The target is an HTH gntR-type domain-containing protein.

Target sequence: MNQGMLQKAIPYYEQVQQTIKERIFNGVYEPGDRLYEVQIAREFAISRSPVREAIRTLINEGLLIMDDKSQIYVYEPSLKDVYEIYECRVALESTAVALVAQKASEDQILQLEKTLSDSASAIKKGEKEEMACLNAKFHELIIDFSDNMRLKKLVNELKSLTNYYRFLNLEGEDRPNVIYKGHFDIFQAIKERNPEKASQKLKEHTHDDLENLVNLLNHKRER

Starting nanobody, numbered sequentially rather than by an antibody scheme: QVQLQESGGGLVQAGGSLRLSCAASRSISDDYSLNWYRQPPGMQRELVATIVADRYPSYADSVKGRFTISRDRARNTVYLQMNSLKPEDTGVYYCNAADTLVMRRGRDNYWGQGTQVTVSS

All structures and outcomes described here were predicted rather than measured, and real binding may differ.

The first mutant, Y56->F in the binder's CDR2, ranked about level with the starting design, which remained the reference. Y56 had rested against target Y83 and made a hydrogen bond to target E87. Phenylalanine, which lacks the hydroxyl, kept the ring contact and gave up the bond, suggesting that this bond contributed little.

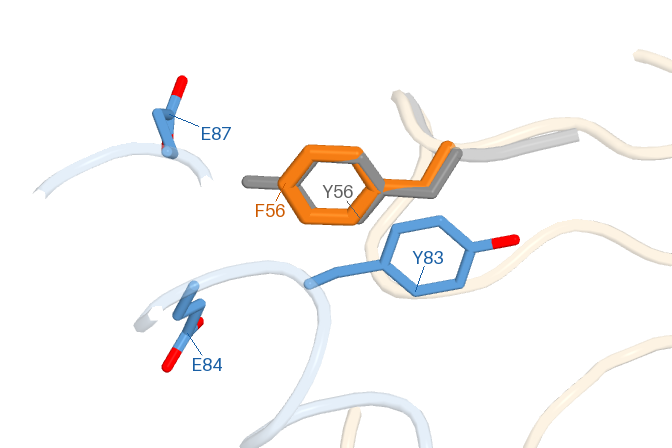
Y56->F beside target Y83, E84 and E87, with the old side chain in gray, the new one in orange and target residues in blue. Each close-up shows one of several predicted models, with close polar atoms joined by dashes; the text goes by what most predictions agree on, which may be fewer bonds.

Combining S33->D in CDR1 with D99->Y and R105->M in CDR3 lowered the rank. Binder S33 and D99 had both formed hydrogen bonds with target R221, the latter a backbone bond, while binder R105 had only grazed target G32. The mutant could not be placed reliably on the target, so there were no new contacts to show which mutation was responsible.

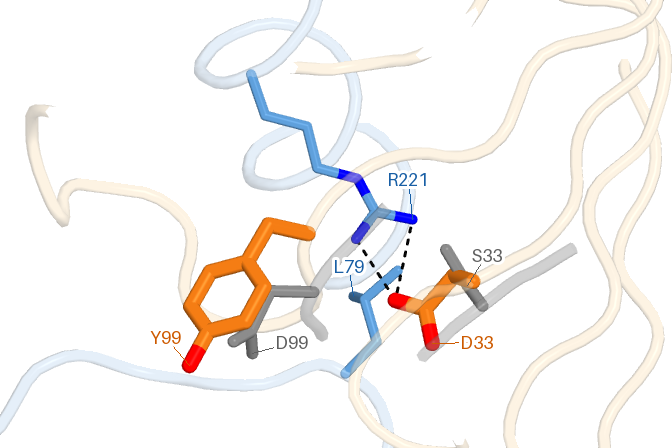
S33->D and D99->Y, with target L79 and R221.

Y56->W, M103->F and R105->K together ranked higher, and this mutant became the reference. Binder W56 lost the hydrogen bond to target E87 but spread its larger ring across target Y83 and E84. In CDR3, F103 kept methionine's contact with target P31 and exchanged the packing and backbone hydrogen bond at target E76 for contacts with target P77 and K220. Binder K105 made no lasting contact. Aromatic rings sit well against prolines and the carbon stems of charged residues, so W56 and F103 were plausible contributors, though neither was tested alone.

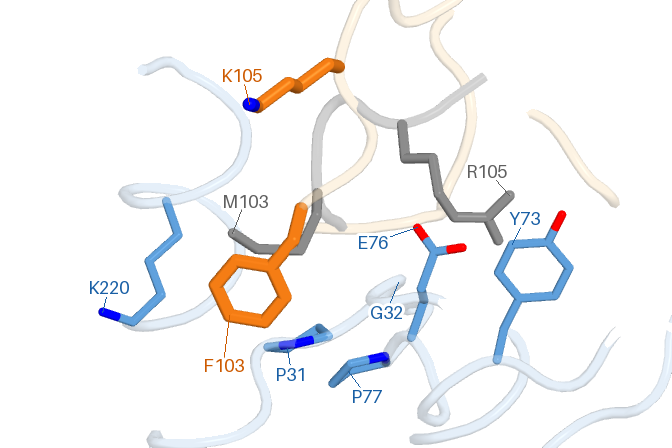
M103->F and R105->K, with target P31, G32, Y73, E76, P77 and K220.

A mutant adding N35->Y, R55->D and R107->I ranked far lower than the new reference. Binder R55 had formed a salt bridge with target E87. Binder R107 had lain against target R221 despite their shared charge, and binder N35 had just brushed that same arginine. No dependable binding arrangement emerged for the mutant. Placing an aspartate near target E87 may have turned attraction into repulsion, but the other two mutations could also have mattered.

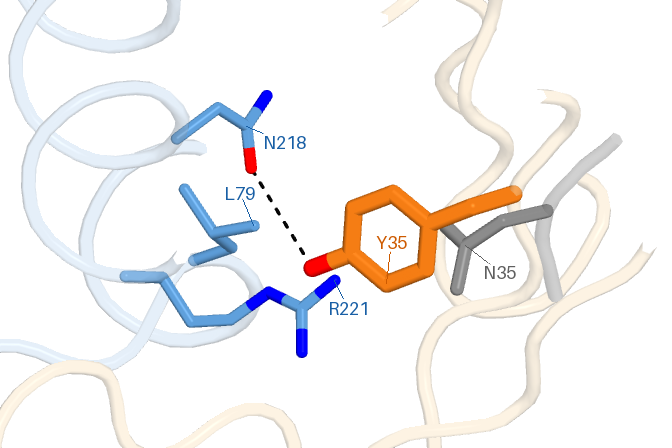
N35->Y, with target L79, N218 and R221.

On its own, R55->H in CDR2 ranked lower. Histidine packed against target Y83 and E87 and made a hydrogen bond to E87 in place of the salt bridge. Binder W56 traded its packing on target Y83 and E84 for contact with target H207 and a backbone hydrogen bond to Y83. Binder T50 gained a hydrogen bond to target N218, while binder D30 lost touch with target K80. The new bonds apparently did not make up for the losses, suggesting that this acidic spot suited a long, positive side chain better than a mostly neutral histidine.

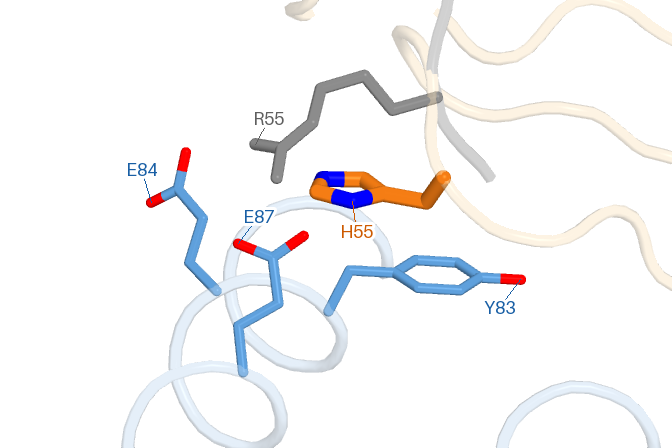
R55->H, with target Y83, E84 and E87.

The CDR3 mutation V102->L also lowered the rank. Valine had paired its backbone with that of target P77 and nestled among target P77, S78, L217 and R221. Leucine kept all of this and reached target L79, and binder R104 gained a salt bridge to target E76. These contacts did not explain the drop, although the site may simply have fitted the compact valine better.

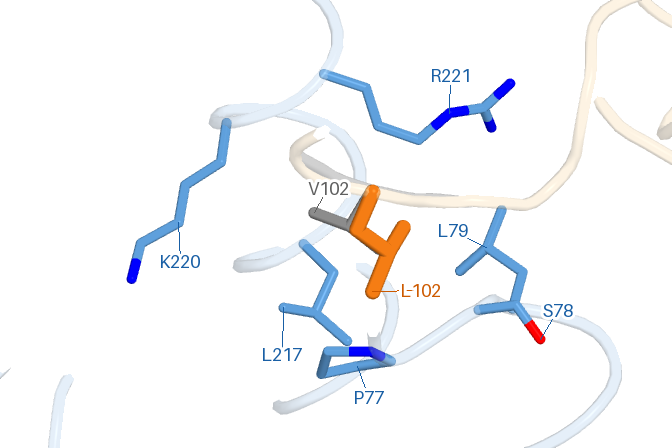
V102->L, with target P77, S78, L79, L217, K220 and R221.

With L101->G, the design ranked below the reference. Binder L101 had covered E76 and S78 in a target loop, whereas glycine offered only a backbone hydrogen bond to target R221. Removing the side chain probably cost useful packing, and glycine may also have made CDR3 more flexible.

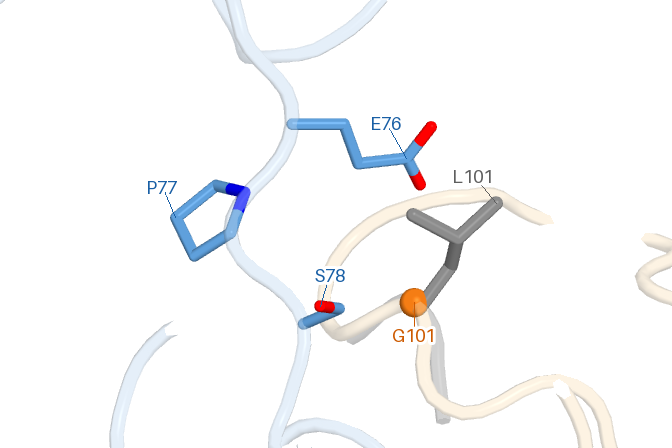
L101->G, with target E76, P77 and S78.

The combination of D30->A, V52->L and V102->Y ranked far lower. In the reference, binder D30 touched target K80, binder V52 sat against target L79, K80 and Y83, and binder V102 lay between the target's P77 loop and the helix carrying L217 and R221. The prediction gave no trustworthy placement for the mutant. Enlarging two closely surrounded valines may have crowded the interface, but their effects could not be separated from each other or from that of D30->A.

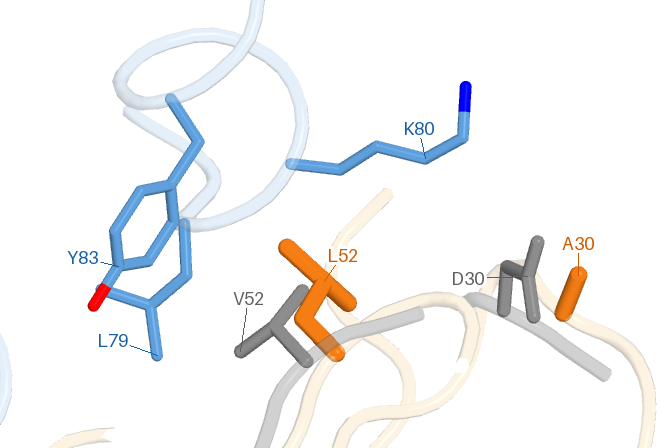
V52->L and D30->A, with target L79, K80 and Y83.

S33->Y, T100->S and F103->I, made together, gave a lower rank. The nanobody shifted on the target. Binder Y33 replaced serine's hydrogen bond to target R221 with one to the backbone of target L79 and packed against both residues. Binder T100 had paired backbones with target L79 and touched L79 and K80, but serine only skimmed target S78. Binder I103 met target I65 and D67, away from the patch that phenylalanine had occupied, and binder D30, D99 and L101 lost contacts too. The displaced CDR3 was a plausible cause, though no single mutation could be blamed.

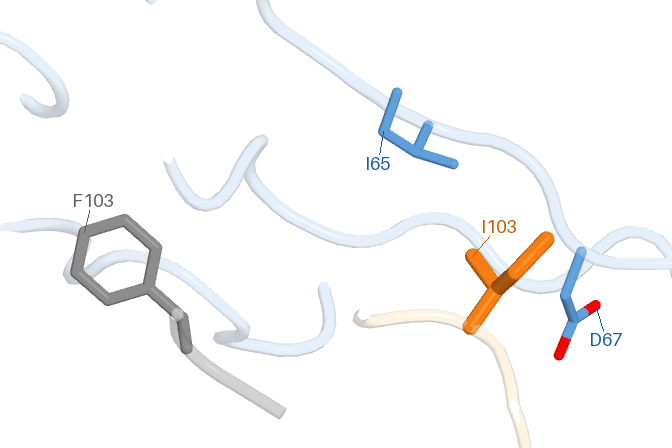
F103->I, with target I65 and D67 and the old binder overlaid on the new pose.

S58->N in CDR2 ranked higher and was carried forward into the reference. Serine had only just reached target Y83, V214 and N218. Asparagine settled against target V214 and made a hydrogen bond to target N215, so its extra length and amide group seemed to suit this partly polar helix surface. The salt bridge from binder R104 to target E76 appeared as well, but it had also accompanied V102->L and was no guarantee of a gain.

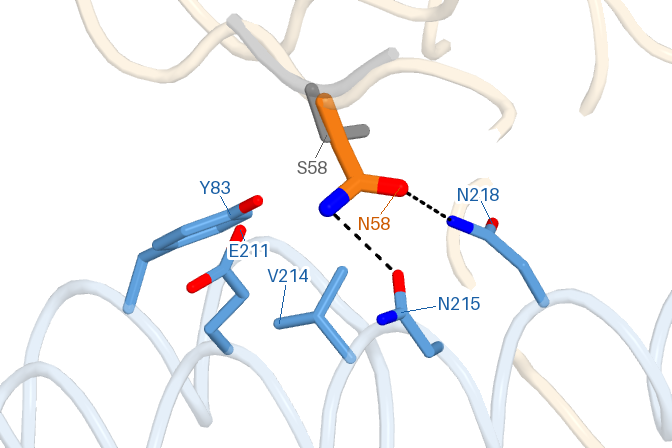
S58->N, with target Y83, E211, V214, N215 and N218.

Against this reference, T100->L ranked lower. Leucine preserved the backbone pairing with target L79 and the packing on target L79 and K80. Elsewhere, binder Y37, A98 and L101 gained contacts with target E222, R221 and S78, respectively, while binder D30 parted from target K80 and binder R104 lost its salt bridge. This mixed exchange offered no clear reason for the decline.

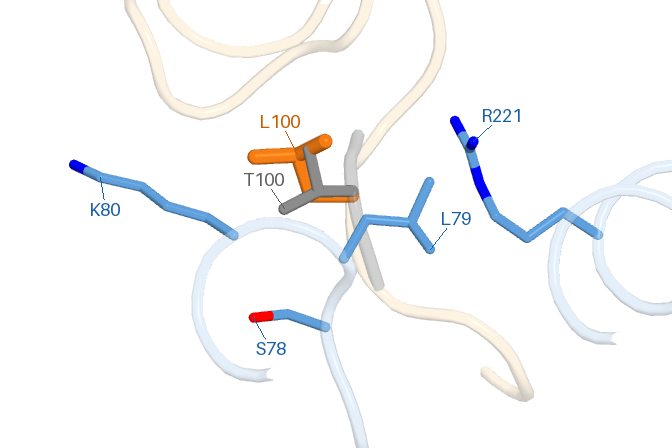
T100->L, with target S78, L79, K80 and R221.

The mutation L101->Y raised the rank and produced a new reference. Binder L101 had by then been touching only target E76, and tyrosine lay across both E76 and S78. Together with the glycine result, this suggested that the position benefited from a broad side chain covering the target loop. No new hydrogen bond appeared, so packing was the likelier explanation.

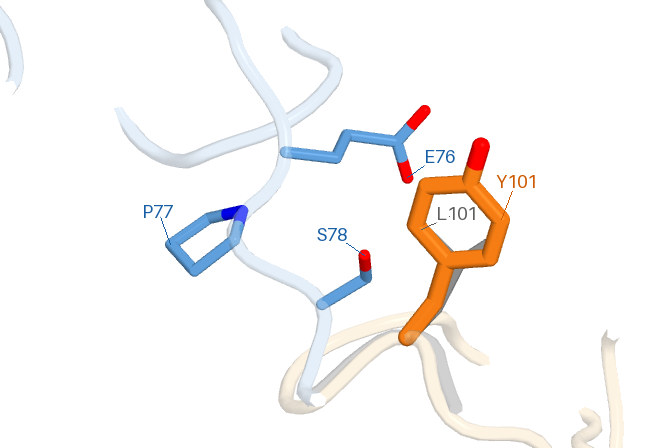
L101->Y, with target E76, P77 and S78.

Farther along CDR3, G106->D left the rank essentially unchanged and was not kept. Neither glycine nor aspartate held a stable contact with the target, which probably explained why the added charge made so little difference.

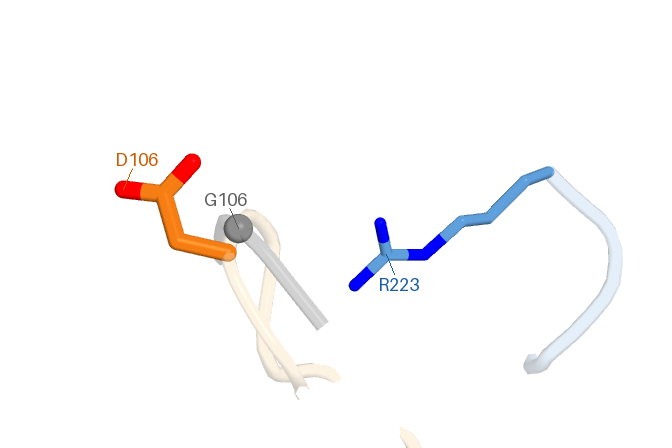
G106->D, with target R223.

D108->E likewise ranked on a par with the reference, which stayed in place. Neither acidic side chain engaged the target consistently. A close approach between the positive charges of binder R107 and target R221 disappeared, without evident benefit.

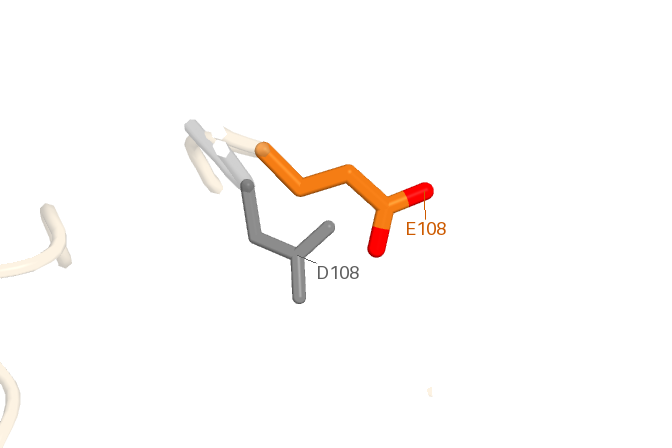
D108->E, with no target residue near enough to be drawn.

The T100->R mutant ranked far lower. Threonine had packed against target L79 and paired with its backbone, while arginine did neither and leaned on target S78. Binder V102 also lost its packing on target P77 and K220, although binder F103 gained contact with target L217. The long, charged side chain probably disturbed the close fit of CDR3 along the target loop. Losing the backbone bond may explain why it fared worse than leucine, which had kept it.

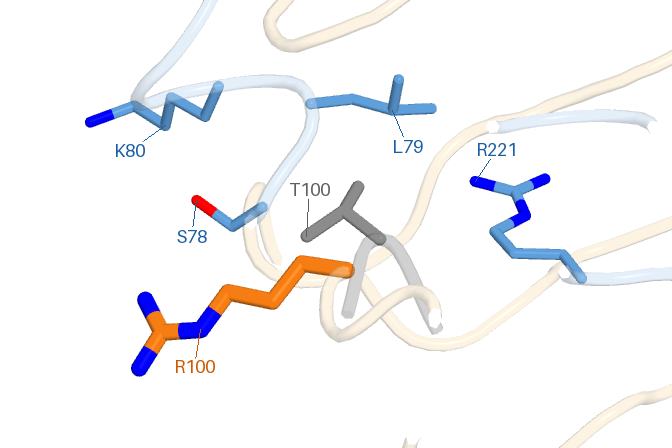
T100->R, with target S78, L79, K80 and R221.

The best design overall was the reference established by L101->Y, carrying Y56->W, S58->N, L101->Y, M103->F and R105->K. It ranked far higher than the starting nanobody, and its interface was predicted with moderate confidence.

Final sequence: QVQLQESGGGLVQAGGSLRLSCAASRSISDDYSLNWYRQPPGMQRELVATIVADRWPNYADSVKGRFTISRDRARNTVYLQMNSLKPEDTGVYYCNAADTYVFRKGRDNYWGQGTQVTVSS

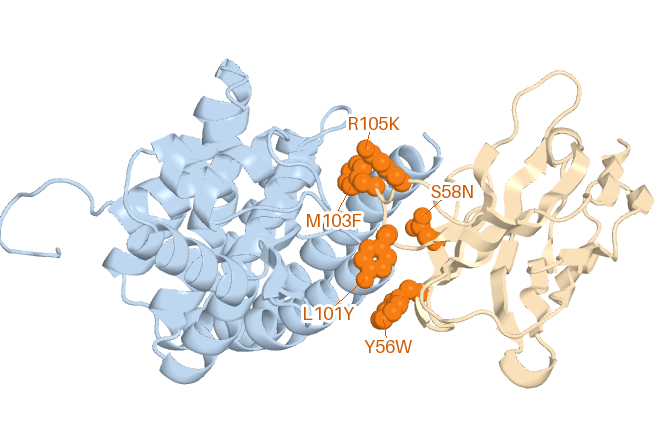
The whole final complex, with the target in pale blue, the binder in pale orange and side chains that differ from the start as orange spheres.

For this target, the predictions favored a CDR3 held along the target's backbone, with binder T100 bonded to target L79 and binder V102 to target P77. Both positions did best with their small, branched side chains. Next to them, aromatic rings supplied packing: binder Y101 over target E76 and S78, and binder F103 against target P31, P77 and K220. In CDR2, the favored residues were a positive R55 facing target E87, an aromatic ring at 56 on target Y83, and an asparagine at 58 reaching target V214 and N215. The support for W56 and F103 came only from combined mutations, as did the case for keeping binder V52 small and binder S33 bonded to target R221.

The predictions argued against enlarging binder positions 100 or 102, removing the side chain at 101, or giving up the positive charge at 55. Acidic substitutions at binder positions 106 and 108, which made no lasting contact with the target, offered no predicted gain.